# Fitting a helical minibinder to ribosome-binding factor A

An arginine stands out beside a stripe of hydrophobic side chains on the last helix of the target, ribosome-binding factor A from an unclassified Candidatus Omnitrophota bacterium. A 94-residue minibinder forms a salt bridge with this arginine, covers the stripe and reaches across neighbouring strands and loops. All structures and binding effects described here are computed, not measured.

Target sequence: MATDKRCLRVAEFIRQEAAQVLQRLDNPDNQFFTITRVKVKKDLKSAIIYFSVLGGEEEKNETLSYLEEVSSYLRREIGKGMHIRYIPELYFRFDPSIEGSARIAELLKMAKK

Starting binder sequence: QKEKKKKKKKRKLLKNFYKIFEKLFKEFKESKDPSYVDYFLAFASSVYKDVSAPHRKLFKQLFQVFQNYANADESKKEKYKKKFESLIKEALKQ

The binder's first helix lies along target Arg103, Leu107, Met110 and Ala111. Its second helix spans that surface and the strands, while its third meets target Gln23, Gln31, Phe32 and Phe33. Each mutant is made from, and compared with, the reference: the best design so far, initially the starting binder.

## The target's last helix and neighbouring surfaces

What does Leu24→Ala do in the binder's first helix?

Result: The mutant is predicted to bind much more weakly, and Leu24 stays. The leucine rests against target Leu107, which alanine is probably too short to cover. The mutant cannot be placed reliably on the target, so lost interface packing and a less stable binder both remain possible explanations.

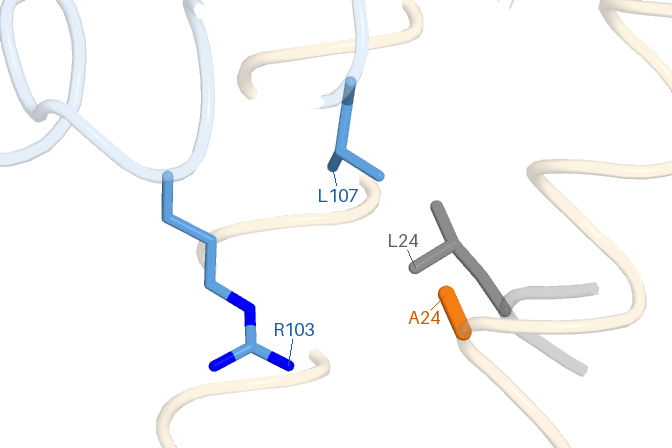
Binder Leu24→Ala, with the old side chain in gray, the new one in orange, and target Arg103 and Leu107 in blue. Dashes in these pictures mark polar contacts in a single prediction; the text goes by what most predictions agree on, which may be fewer bonds.

How does the binder fare with Ser45→Asn in its second helix and Gln67→Asn in its third?

Result: Predicted binding is about the same, so neither change is kept. Asn45 preserves serine's contacts with target Leu54 and Gly55 and adds a hydrogen bond to the Val53 backbone. Binder position 67 only grazes the target either way. Packing lost elsewhere, against target Thr34 and Ala111, may offset the added bond.

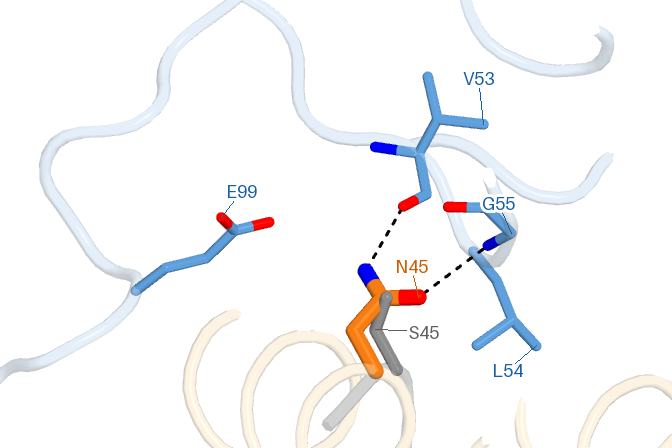
Binder Ser45→Asn beside target Val53, Leu54, Gly55 and Glu99.

What follows from Ile20→Val in the binder's first helix and Asn71→His in its third?

Result: The pair makes little difference to modelled binding, and the reference stands. Valine, though smaller, still reaches target Leu107, Met110 and Ala111. Histidine leans against target Gln23 where asparagine makes a hydrogen bond, so both positions keep their partners.

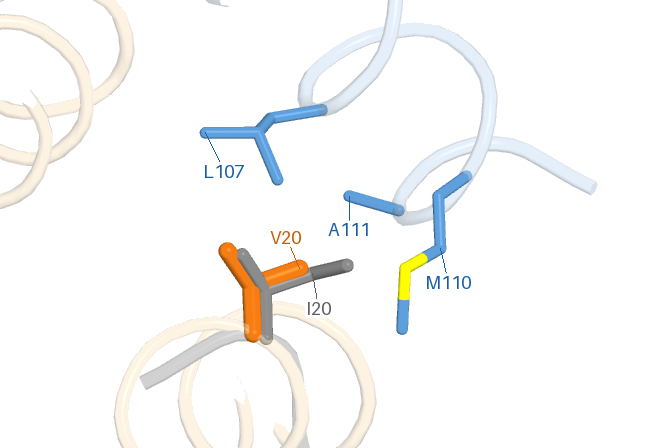
Binder Ile20→Val with target Leu107, Met110 and Ala111.

## Around the target's strands and loops

Does Asp38→Glu in the binder's second helix alter binding?

Result: Computed binding stays level, and the change is dropped. The longer acid touches target Thr36 instead of Ile98, apparently an even exchange.

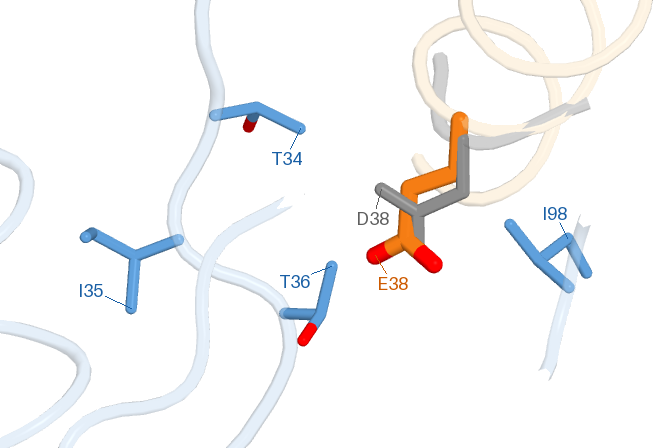
Binder Asp38→Glu near target Thr34, Ile35, Thr36 and Ile98.

What is the effect of Gln64→Lys in the binder's third helix?

Result: This mutant is predicted to bind more tightly and becomes the reference. Like glutamine, lysine hydrogen-bonds to target Gln31, but it also lies against that loop residue. Its long hydrocarbon stem may supply useful packing while the charged tip maintains the polar contact.

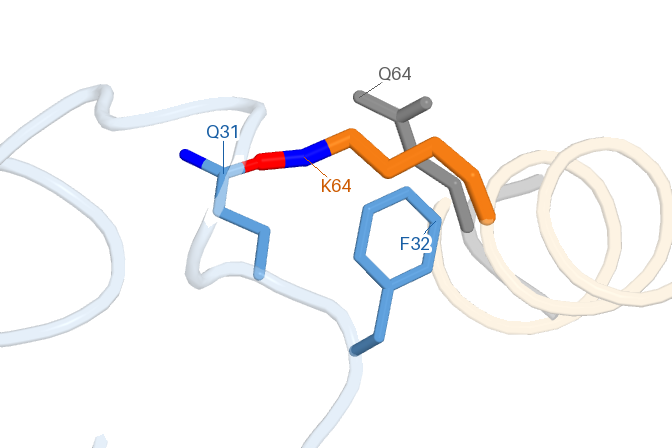
Binder Gln64→Lys beside target Gln31 and Phe32.

What happens with Ala42→Leu in the binder's second helix?

Result: The binder is predicted to bind more weakly, so alanine stays. Ala42 nestles among target Ile98, Glu99 and Ile104. Leucine keeps the isoleucines but loses Glu99, as does binder Ser45, and binder Asp38 parts from target Ile98. The extra bulk seems to disturb the surrounding fit in this reference.

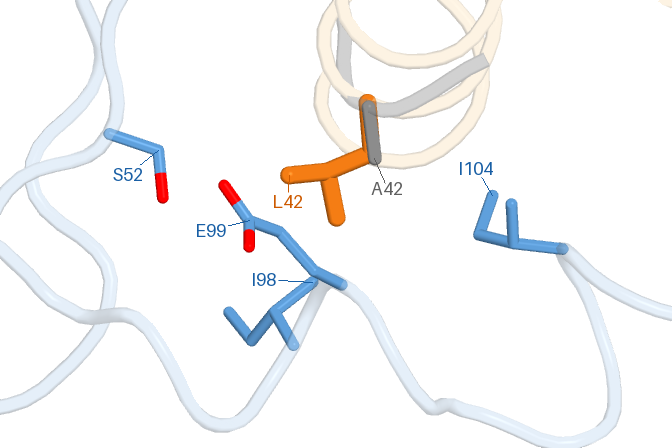
Binder Ala42→Leu among target Ser52, Ile98, Glu99 and Ile104.

How does the binder respond to Asp38→Ile?

Result: No clear shift in binding is predicted, and the reference is retained. Isoleucine gives up aspartate's hydrogen bond to target Thr34, keeps Ile98 and adds packing against Thr36. Meanwhile, binder Lys64 moves from target Gln31 to Phe32. The gains and losses may cancel.

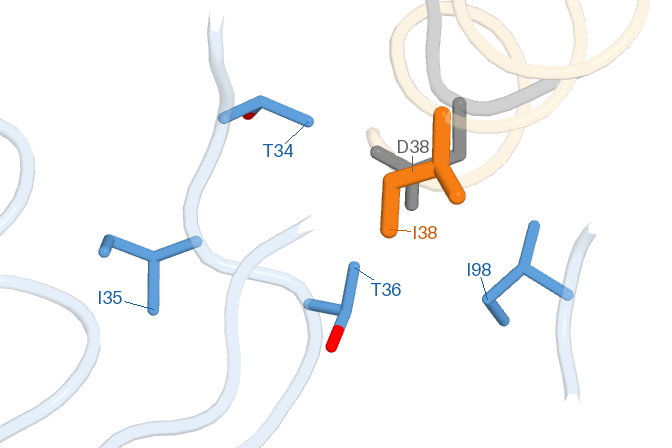
Binder Asp38→Ile near target Thr34, Ile35, Thr36 and Ile98.

What if the binder takes Asp38→Ile and Ser45→Asn together?

Result: With both, it is predicted to bind more tightly, and both enter the reference. Ile38 again trades the bond to target Thr34 for contact with Thr36. Asn45 retains serine's hydrogen bonds to target Glu99 and the Val53 and Gly55 backbones, stays against Leu54 and adds packing with Glu99. Each change has appeared in a neutral mutant, so they may cooperate, although Asn45 is untested alone.

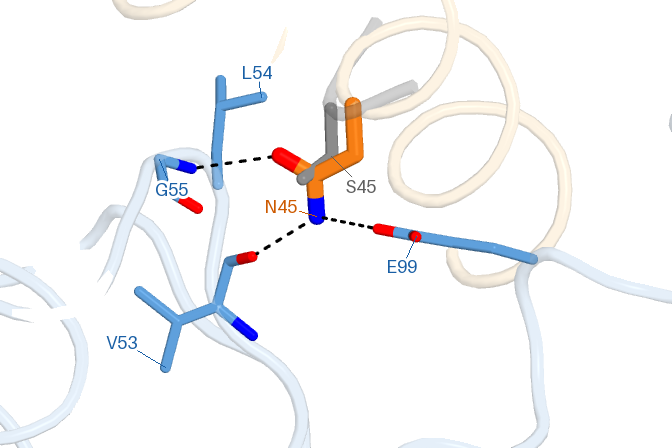
Binder Ser45→Asn with target Val53, Leu54, Gly55 and Glu99.

With Ile38 and Asn45 in the binder, what does Ala42→Leu do?

Result: The mutant is predicted to bind more weakly and is set aside. Leucine touches target Ile98 and Ile104 but lacks alanine's contact with Glu99. Binder Asn45 also loses its hydrogen bond and packing with Glu99, again suggesting that the larger side chain unsettles its neighbours.

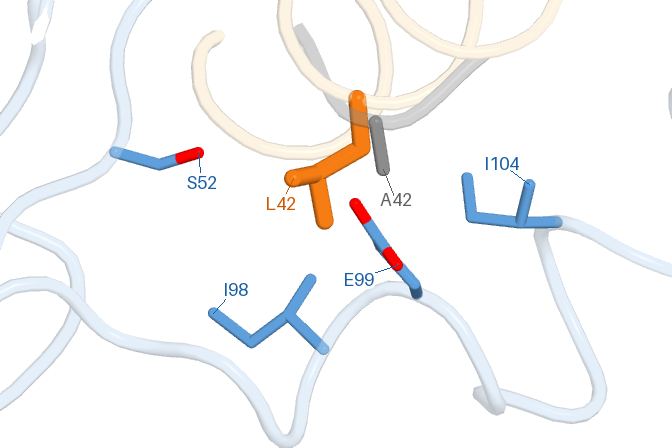
Binder Ala42→Leu beside target Ser52, Ile98, Glu99 and Ile104.

## The target helices flanking the strands

What comes of Leu13→Val in the binder's first helix?

Result: Expected binding is essentially unchanged, and Leu13 remains. Leucine lies against target Lys112, whereas valine merely brushes Ala111. This contact near the end of the target chain appears to contribute little.

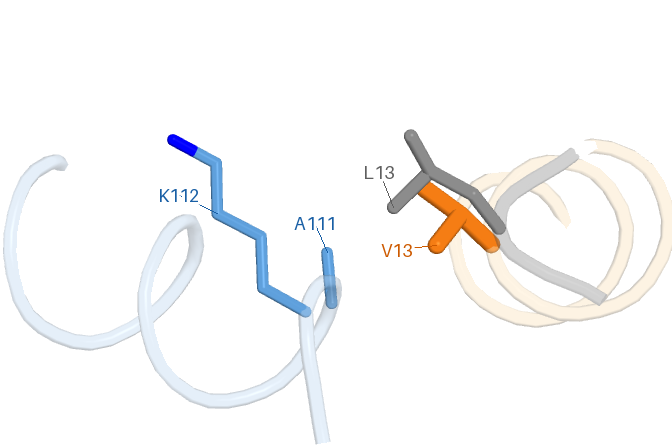
Binder Leu13→Val near target Ala111 and Lys112.

How does Asn71→Tyr in the binder's third helix turn out?

Result: The tyrosine mutant is predicted to bind more tightly, making it the new reference. Asparagine touches only target Gln23, while the aromatic ring also covers Ala19 on the same helical face. Broader packing plausibly explains the gain, perhaps helped by a new hydrogen bond from binder Gln67 to target Thr34.

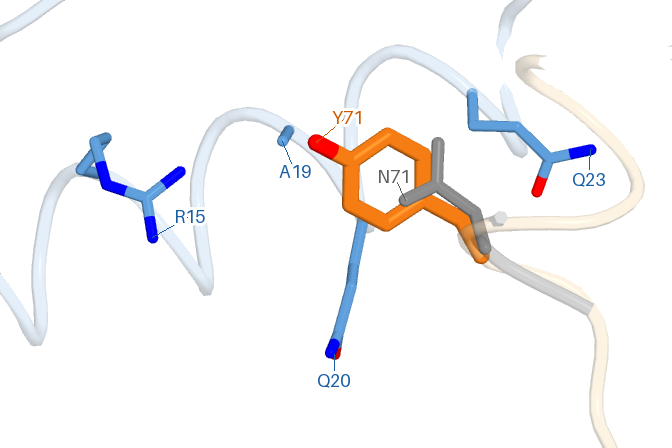
Binder Asn71→Tyr facing target Arg15, Ala19, Gln20 and Gln23.

What does Ala42→Leu do once the binder carries Tyr71?

Result: This version is predicted to bind more weakly, and the reference keeps Ala42. Either side chain reaches target Ile98 and Ile104, so the cost may lie nearby. Binder Ile38 loses target Ile98, binder Phe43 loses Ala111, and binder Asn45 loses its bond to the Val53 backbone.

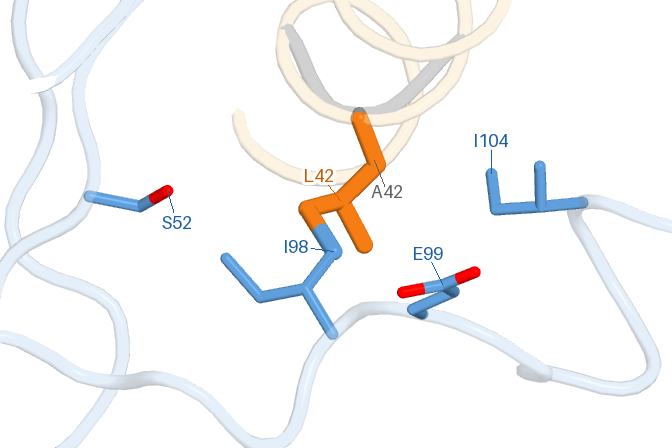
Binder Ala42→Leu with target Ser52, Ile98, Glu99 and Ile104.

What happens with Lys10→Leu and Lys23→Met in the binder's first helix, plus Tyr39→Glu in its second?

Result: Predicted affinity is comparable, and none of the changes is adopted. Position 10 has no lasting target contact with either residue. Met23 keeps lysine's packing against target Met110 while removing a positive charge near Arg103. Glu39 lies against that arginine, as tyrosine does, and adds a salt bridge. The charges look better matched, so the contacts do not explain the flat outcome.

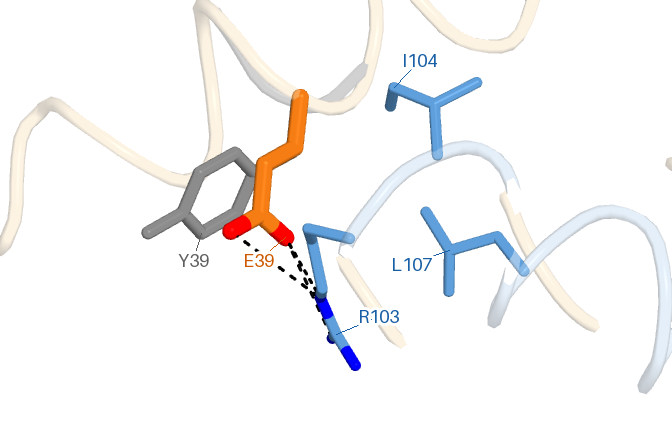
Binder Tyr39→Glu beside target Arg103, Ile104 and Leu107.

## Along the binder's second and third helices

How do Lys64→Ser and Gln67→Lys affect the binder?

Result: Modelled binding is much as before, leaving the reference in place. Position 64 shifts from target Gln31 and Phe32 to hydrogen bonds with the Pro28 and Asp29 backbones. Lys67 keeps glutamine's bond to the target Phe33 backbone but loses the one to Thr34. The loop seems to accept different polar arrangements.

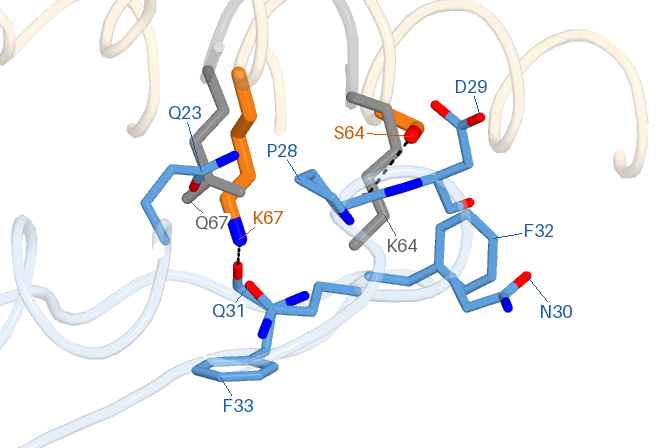
Binder Lys64→Ser and Gln67→Lys near target Gln23 and the stretch from Pro28 to Phe33.

What about Ala42→Leu and Ser46→Ala in the binder's second helix, with Lys93→Ser in its fourth?

Result: The combination is predicted to bind more weakly and is not kept. Position 42 still meets target Ile98 and Ile104, position 46 still meets Leu108, and position 93 has no persistent partner before or after. Binder Asn45 loses its hold on target Glu99. This resembles earlier Leu42 mutants, though the cost cannot be assigned to one change.

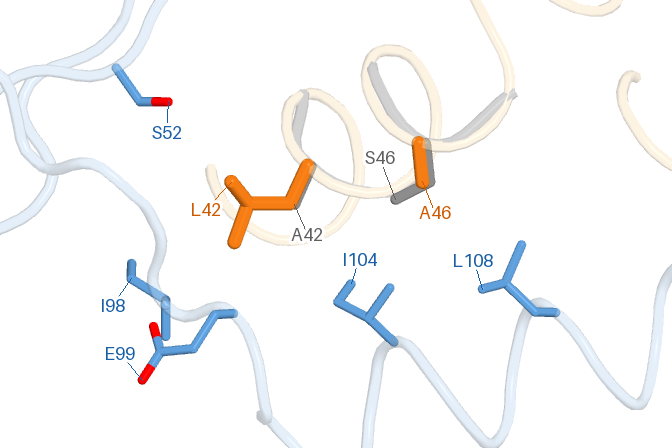
Binder Ala42→Leu and Ser46→Ala with target Ser52, Ile98, Glu99, Ile104 and Leu108.

What follows when the binder combines Tyr39→Glu, Ala42→Leu and Gln67→Tyr?

Result: It is predicted to bind more tightly, and all three changes pass into the reference. Glu39 adds the salt bridge to target Arg103, while Leu42 keeps Ile104 but loses Ile98. Tyr67 replaces glutamine's hydrogen bonds to target Phe33 and Thr34 with one to the Ala19 backbone, and settles against Ala19, Gln23 and Thr34. Binder Leu41 and Phe63 also gain contacts with the target's strand residues.

A ring bridging helix and strand is an attractive explanation, given the earlier outcomes with Glu39 and Leu42. However, no mutant isolates Tyr67, so the gain belongs to the combination.

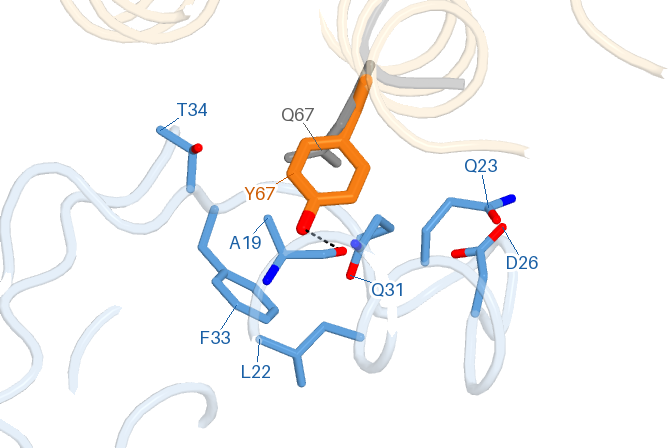
Binder Gln67→Tyr among target residues including Ala19, Gln23, Phe33 and Thr34.

How does the binder fare with Leu41→Thr and Lys64→Val?

Result: This pair is predicted to bind much more weakly and is discarded. Leu41 spans target Phe33, Thr34, Ser52, Val53 and Leu54, whereas the smaller, more polar threonine reaches only Thr34. Val64 rests on target Phe32, where Lys64 now only skims the loop. Binder Tyr67 also loses target Thr34, and binder Tyr71 its bond to Arg15. Uncovering the strands is the likeliest cause, but the changes are not tested separately.

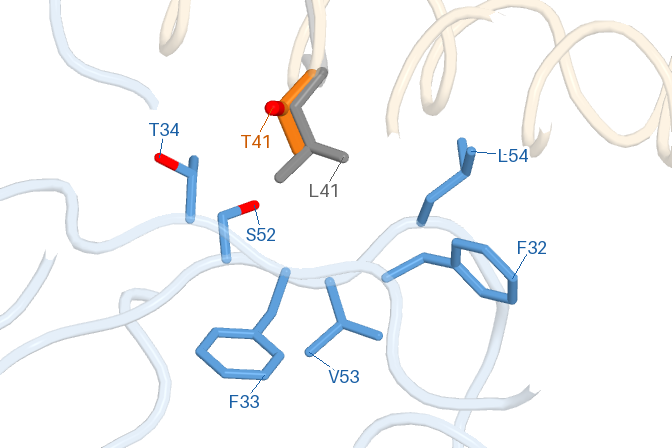
Binder Leu41→Thr over target Phe32, Phe33, Thr34, Ser52, Val53 and Leu54.

What do Pro34→Thr in the binder's second helix and Asn68→Asp in its third do?

Result: Computed binding is about equal, so the reference holds. Threonine replaces proline's packing against target Arg15 with hydrogen bonds to Arg15 and Gln16. Asp68 keeps the bond to target Gln23 but brings a negative charge close to Asp26, and binder Tyr71 loses its bond to Arg15. These effects may balance.

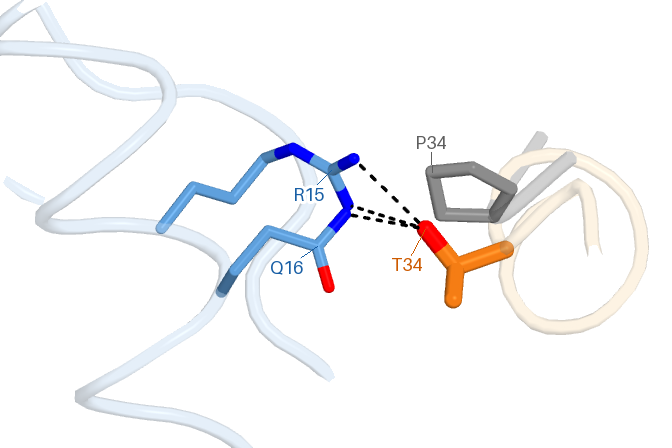
Binder Pro34→Thr beside target Arg15 and Gln16.

## The whole interface

The best design overall carries Asp38→Ile, Tyr39→Glu, Ala42→Leu, Ser45→Asn, Gln64→Lys, Gln67→Tyr and Asn71→Tyr. It is predicted to bind much more tightly than the starting binder, with a confidently modelled interface.

Final binder sequence: QKEKKKKKKKRKLLKNFYKIFEKLFKEFKESKDPSYVIEFLLFANSVYKDVSAPHRKLFKQLFKVFYNYAYADESKKEKYKKKFESLIKEALKQ

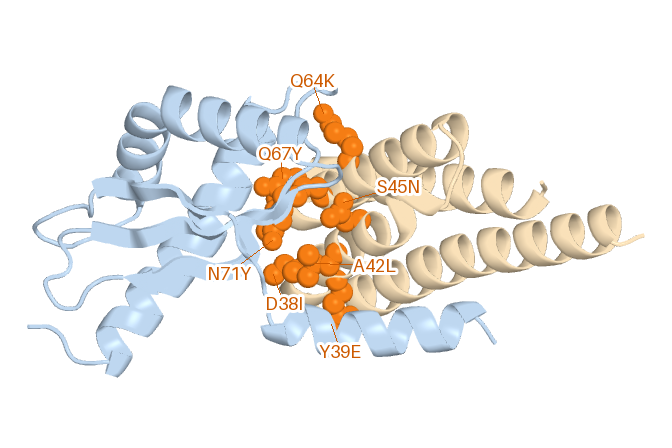
The final complex, with the target in pale blue, the binder in pale orange and side chains that differ from the start as orange spheres.

The predictions favor substantial hydrophobic side chains on both the target's last helix and its strands: binder Leu24 against target Leu107, and binder Leu41 across the patch around Phe33 and Leu54. They also favor aromatic cover for target Ala19 and Gln23, shown directly for binder Tyr71 and only in combination for Tyr67.

Around these positions, they favor binder Ile38 paired with Asn45, which offers hydrogen bonding to the target backbone. Lysine at binder position 64 helps when introduced, though its contacts later fade. Binder Glu27 and Glu39 complement target Arg103, but an added salt bridge or hydrogen bond does not reliably tighten predicted binding.

The changes to avoid are shrinking binder Leu24 to alanine and, probably, making Leu41 small and polar. Position 42 depends on context: alanine is preferred whenever it is the only difference, and leucine appears in an improved design only alongside Glu39 and Tyr67.